User: How can a nanobody grip a largely helical surface where greasy side chains sit among charged ones, mostly acidic? The target is a polyketide cyclase/dehydrase/lipid transport protein from Frigoribacterium.

Target sequence: MMVTVQRSGGFAGLTRTWQVDVAAEPDTESWLVLLDLVPWSEAPAPTQPVQPDRFVWVISAETSPAKKAKLPEQQVTGPWRELVDRVREVSDAEGEGERGAAHDPTAPGHGA

Starting nanobody: EVQLVESGGGLVQAGGSLRLSCVASGINIEKHLMAWYRQPPGNERDWVATIYGETTRYADSVKGRFTVSRDNAKNTLYLQMNSLEPEDTATYYCWDLRGRIWGQGTLVTVSS

Modelled complex:
Amino acid sequence: MMVTVQRSGGFAGLTRTWQVDVAAEPDTESWLVLLDLVPWSEAPAPTQPVQPDRFVWVISAETSPAKKAKLPEQQVTGPWRELVDRVREVSDAEGEGERGAAHDPTAPGHGA
Amino acid sequence: EVQLVESGGGLVQAGGSLRLSCVASGINIEKHLMAWYRQPPGNERDWVATIYGETTRYADSVKGRFTVSRDNAKNTLYLQMNSLEPEDTATYYCWDLRGRIWGQGTLVTVSS
């Protein structure tokens, strides 16, 4: 079961993507609890317009049914923050062993 | 640096009770998804319980017998284990989902 976190925007307007196969993780059940805690169907009210130089996050999970949410940066809070941060940390750690020299950031799934 | 230190394990008769502690440093457990896992002798680690905010979840095998809690002032996670059974014999580990960190474990032995 893939969980994908995508960040877009910021000063450079770039898009970054992080992914984790939760079923392959040693702590799958803790991931499943976290995925159940995030409010997928309570779309955040658009309480503020999208601000320039702020990131926008797209988060998806290949559950049954599949789930997807799009959040402005200021709404990545609580269990959303926990999920986003953990997906990035695991995705970056998995790419660390496959990196060549520090000056070669071209391989897919590796950090810049 | 993040550290998790479990304690409170020991030998107990079936039907008895123990309370395990996990003292965390380097993180504030109040905002993190924390969990207990256990590894029975010769087996893989199994999920026991998870706490995030005010929400708790338990494996079916421990529901009604075990209670996870935390003391935010002491940055300490607890597992209260009641009505212990020989099948609860395991090394118990505290887990921080974000840190990908296990503690050293604390052995619980339940004699029949």

Advisor: In general, it must cover the greasy parts without burying unpaired charges. Nothing here is measured: structures and outcomes alike are computed. Numbering is sequential along each chain, not an antibody scheme. Every edit is to the binder and is compared with the baseline, the best design so far. The starting nanobody has no reliable pose on the target.

User: What does R57G in CDR2 do?

Advisor: Predicted affinity decreases. Glycine removes a positive side chain and loosens the backbone, but neither design docks convincingly, so contacts cannot explain the drop.

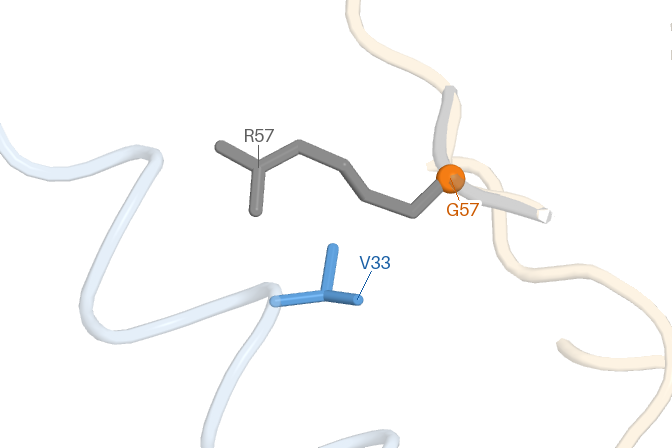
R57G near target V33, with the old binder laid onto the new pose; close-ups show old side chains gray, new ones orange and target residues blue. The close-ups each come from a single predicted structure, whose polar contacts are dashed; only those that persist from model to model count as bonds in the text.

User: And L33V in CDR1 with L97Y in CDR3?

Advisor: This is expected to be a weaker binder. One side chain shrinks and the other becomes a polar-tipped aromatic. With placement still uncertain, the cause is unclear.

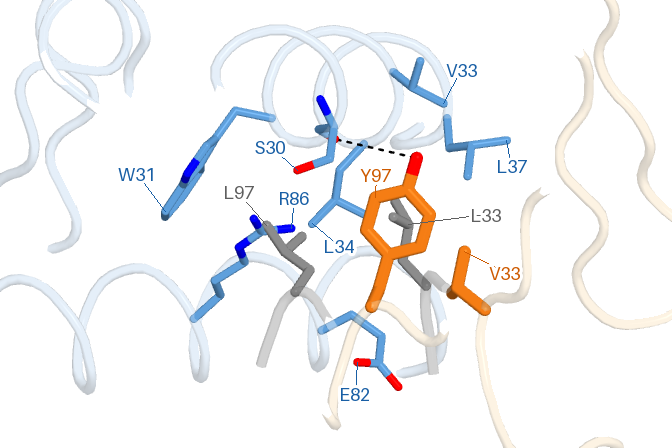
L33V and L97Y near target S30, W31, V33 and L34.

User: What about T50V in CDR2 with L97F?

Advisor: Computed binding goes up, and this becomes the baseline. A defined pose appears: V50 touches target S30 and V33, while F97 nestles among target S30, W31, L34, E82 and R86. A phenyl ring plausibly suits those nonpolar side chains and the carbon stems of the charged ones, though the edits are not tested separately.

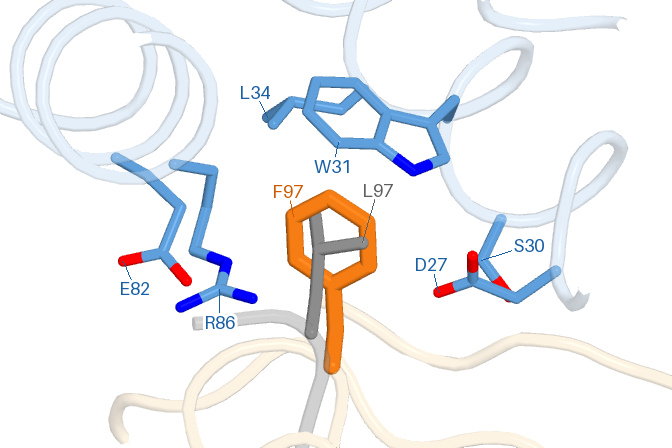
L97F among target S30, W31, L34, E82 and R86.

User: How does R57G fare now, alongside R98K in CDR3?

Advisor: The predicted effect is negative. In the baseline, R57 lies against target V33 and forms a salt bridge with D36; R98 touches target E82 and makes a backbone hydrogen bond with R86. The pose now becomes uncertain. Losing the bridge may contribute, but so may the lysine.

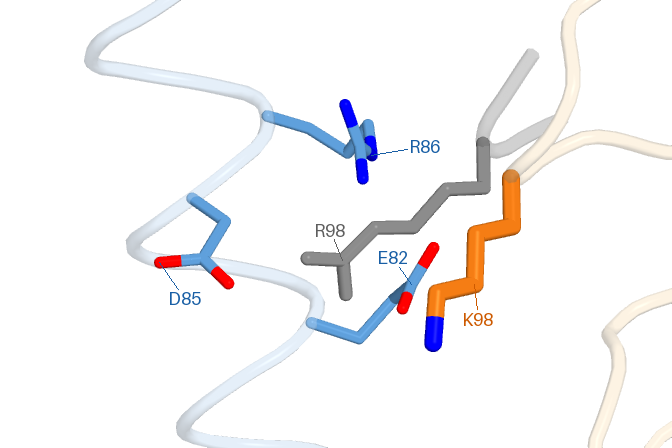
R98K near target E82, D85 and R86.

User: Suppose CDR2 takes Y52R and R57K?

Advisor: Predicted affinity decreases sharply, and no clear pose remains. Y52 covers target L34, L37 and P79, a greasy patch that probably suits a ring better than a charge. K57 stays positive but may not reproduce arginine's pairing with target D36.

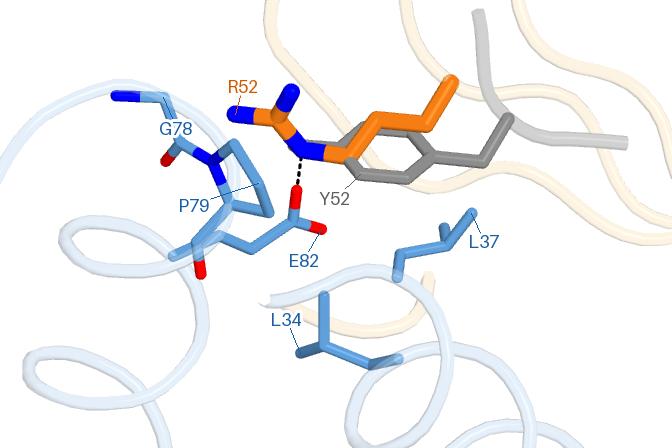
Y52R near target L34, L37 and P79.

User: What happens with V50D alone?

Advisor: The design is far less likely to bind, by the model. Valine's contacts with target S30 and V33 give way to an unsettled pose. Burying a carboxylate there would probably cost its bound water with little in return.

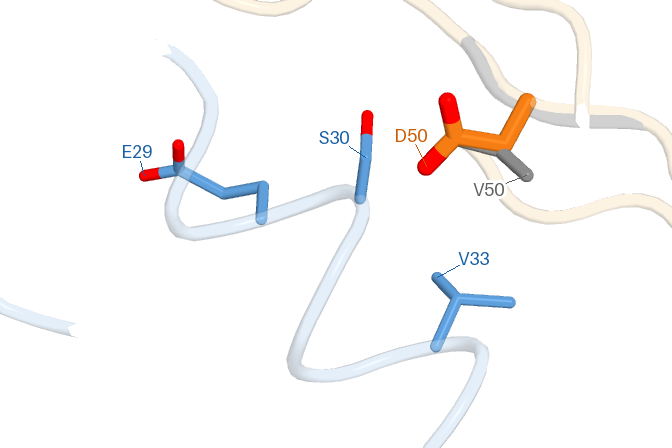
V50D near target E29, S30 and V33, with the variant laid onto the earlier pose.

User: And I29L in CDR1?

Advisor: Computed binding is about unchanged, so the baseline stays. Neither isomer consistently touches the target. Elsewhere, binder L33 loses contact with target S30, and binder Y52 with target L34, at no evident cost.

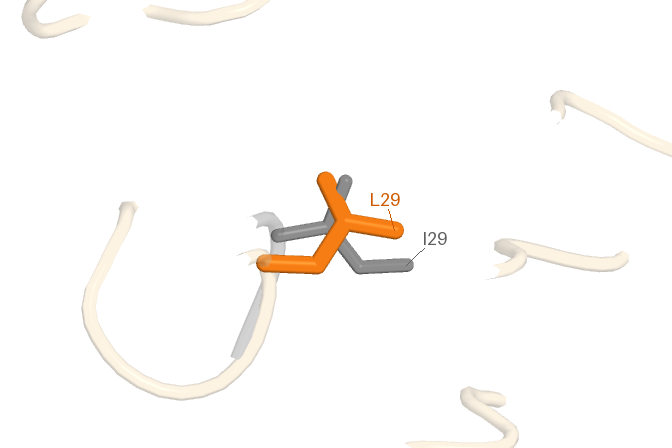
I29L, with no target residue close enough to draw.

User: What of V50W with R100E in CDR3?

Advisor: A much weaker binder is expected, with no dependable pose. Tryptophan may be too bulky for valine's place against target S30 and V33. R100 touches the like-charged target R86, so glutamate might seem a good match, but the wider site is acidic. Either edit could be responsible.

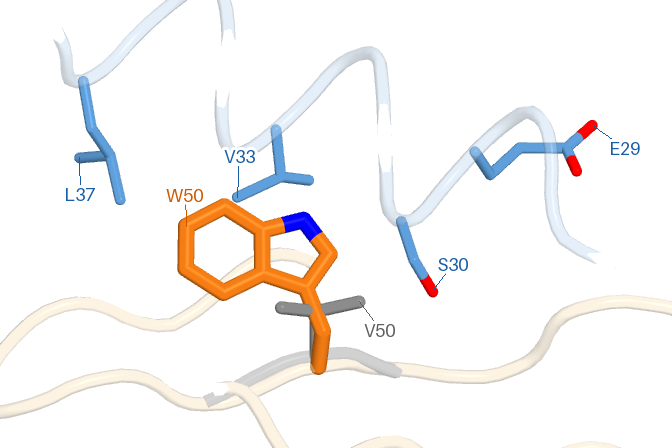
V50W near target E29, S30, V33 and L37, with the variant laid onto the earlier pose.

User: How about Y52L and R100K?

Advisor: Computed binding goes down, and the placement turns doubtful. Leucine remains greasy but may cover target L34, L37 and P79 less fully than tyrosine. Lysine keeps the charge that sits beside target R86 but lacks arginine's flat tip.

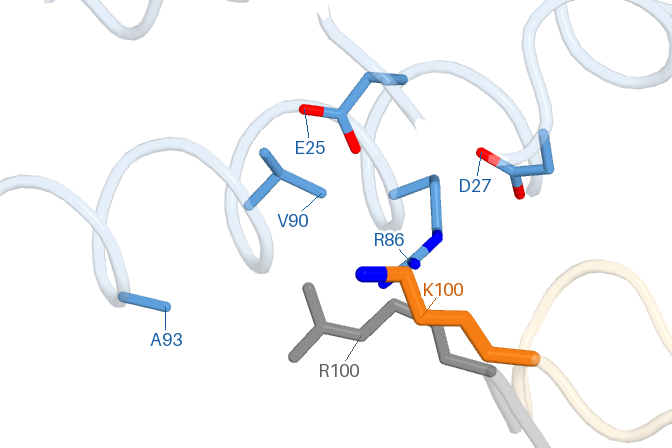
R100K near target E25, D27 and R86.

User: What do W95K and R98Y do in CDR3?

Advisor: The predicted effect is strongly negative, leaving no trustworthy pose. W95 rests against target D27 and hydrogen-bonds to it, a combination that flexible lysine may not replace despite its complementary charge. Tyrosine also removes R98's positive charge beside target E82.

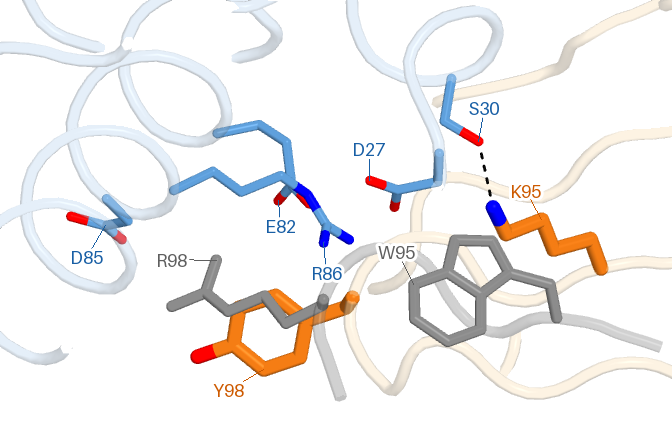
W95K and R98Y near target D27, S30, E82 and R86.

User: And L33F together with R100T?

Advisor: Predicted affinity decreases steeply, and the docking is unresolved. Binder L33 fits against target S30 and L34, where phenylalanine could crowd the helix. Threonine gives up the long side chain that reaches target R86. Their shares of the loss are unknown.

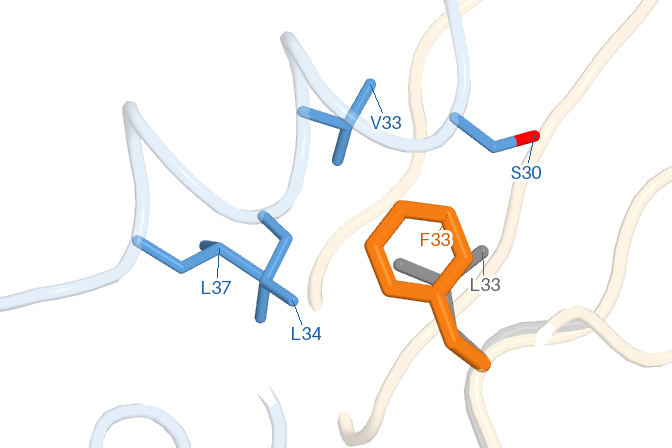
L33F near target S30, V33, L34 and L37, with the variant laid onto the earlier pose.

User: What does F97D do by itself?

Advisor: It makes the design much less likely to bind, by the model, with no firm pose. Aspartate removes the ring lodged against target W31 and L34 and brings a negative charge toward target E82. Any attraction to target R86 apparently cannot compensate.

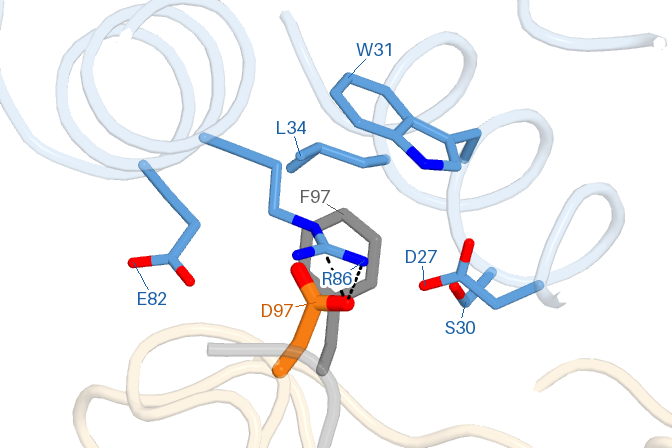
F97D near target W31, L34, E82 and R86.

User: What about F97Y, with T55I in CDR2?

Advisor: Computed binding goes down a long way, and the pose is no longer reliable. Tyrosine's hydroxyl may fit poorly where F97 meets target W31 and L34. However, isoleucine also replaces the smaller, polar T55 against target L37, so the hydroxyl cannot take sole blame.

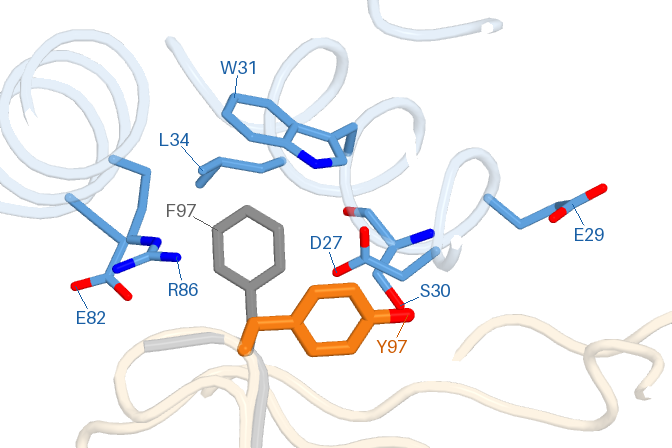
F97Y near target S30, W31, L34, E82 and R86, with the variant laid onto the earlier pose.

User: And N28T in CDR1 with V50T?

Advisor: This is expected to be a stronger binder, and both edits enter the baseline. Residue 28 has no lasting target contact before or after. T50, similar in shape to valine, keeps target V33 but leaves S30. Binder W47 gains contact with target V33, while binder L33 loses target S30. These shifts do not clearly explain the gain, but restoring the original threonine suggests that F97 mattered more than V50 earlier.

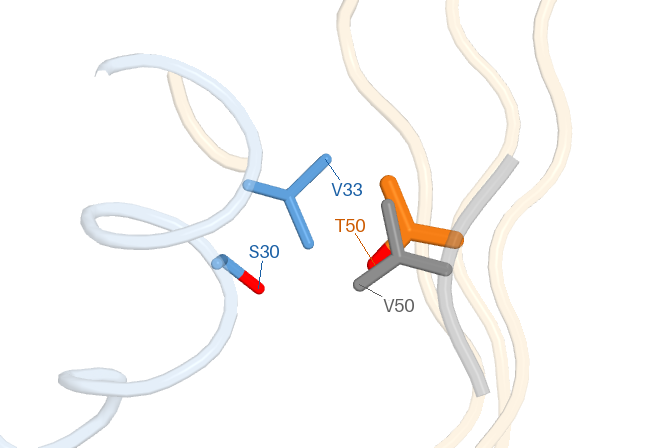
V50T beside target S30 and V33.

User: What does I29L do on this baseline?

Advisor: Predicted affinity increases, and the edit is kept. Residue 29 still makes no regular target contact. Since the same edit was neutral before, its effect may depend on neighboring T28, perhaps through the shape of CDR1.

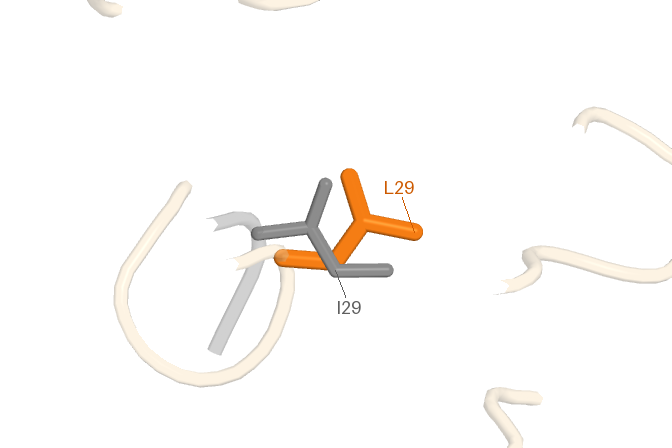
I29L, with no target residue within drawing range.

User: And G99A in CDR3?

Advisor: The predicted effect is positive, so it joins the baseline. Neither residue steadily touches the target. Alanine restricts the backbone and might brace the loop carrying F97, R98 and R100, though contacts do not show this.

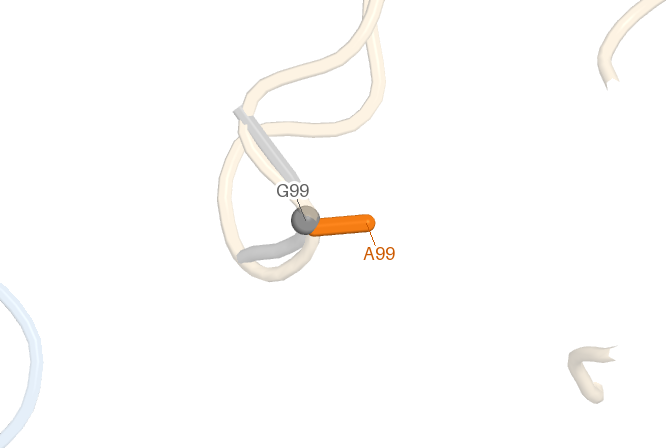
G99A, with no target residue near enough to show.

User: Which design is best overall, and what does this target want?

Advisor: That last design, carrying N28T, I29L, L97F and G99A, has a confidently modelled interface and is predicted to bind far better than the start.

Final sequence: EVQLVESGGGLVQAGGSLRLSCVASGITLEKHLMAWYRQPPGNERDWVATIYGETTRYADSVKGRFTVSRDNAKNTLYLQMNSLEPEDTATYYCWDFRARIWGQGTLVTVSS

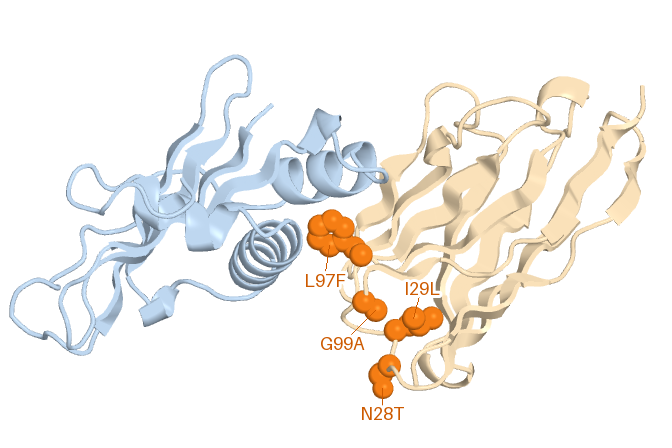
The final complex, with the target pale blue, the binder pale orange and side chains that differ from the start as orange spheres.

The predictions favor a nonpolar center: binder F97 against target W31 and L34, aromatic Y52 over target L34, L37 and P79, and modestly sized L33, T50 and T55 against target L34, V33 and L37, respectively.

Around it, they favor arginines forming salt bridges: binder R57 with target D36, R98 with target E82 despite nearby R86, and R100 with target E25 and D27. Binder W95 hydrogen-bonds to target D27. The framework also takes part, with Y37 hydrogen-bonding to target S30 and W47 touching target E29. Away from the interface, the predictions favor L29 alongside T28, and A99.

They most clearly disfavor aspartate at binder positions 50 and 97. Added bulk at 33 or 50, tyrosine at 97, and replacing Y52, W95 or the arginines also look risky, although most of that evidence comes from paired edits.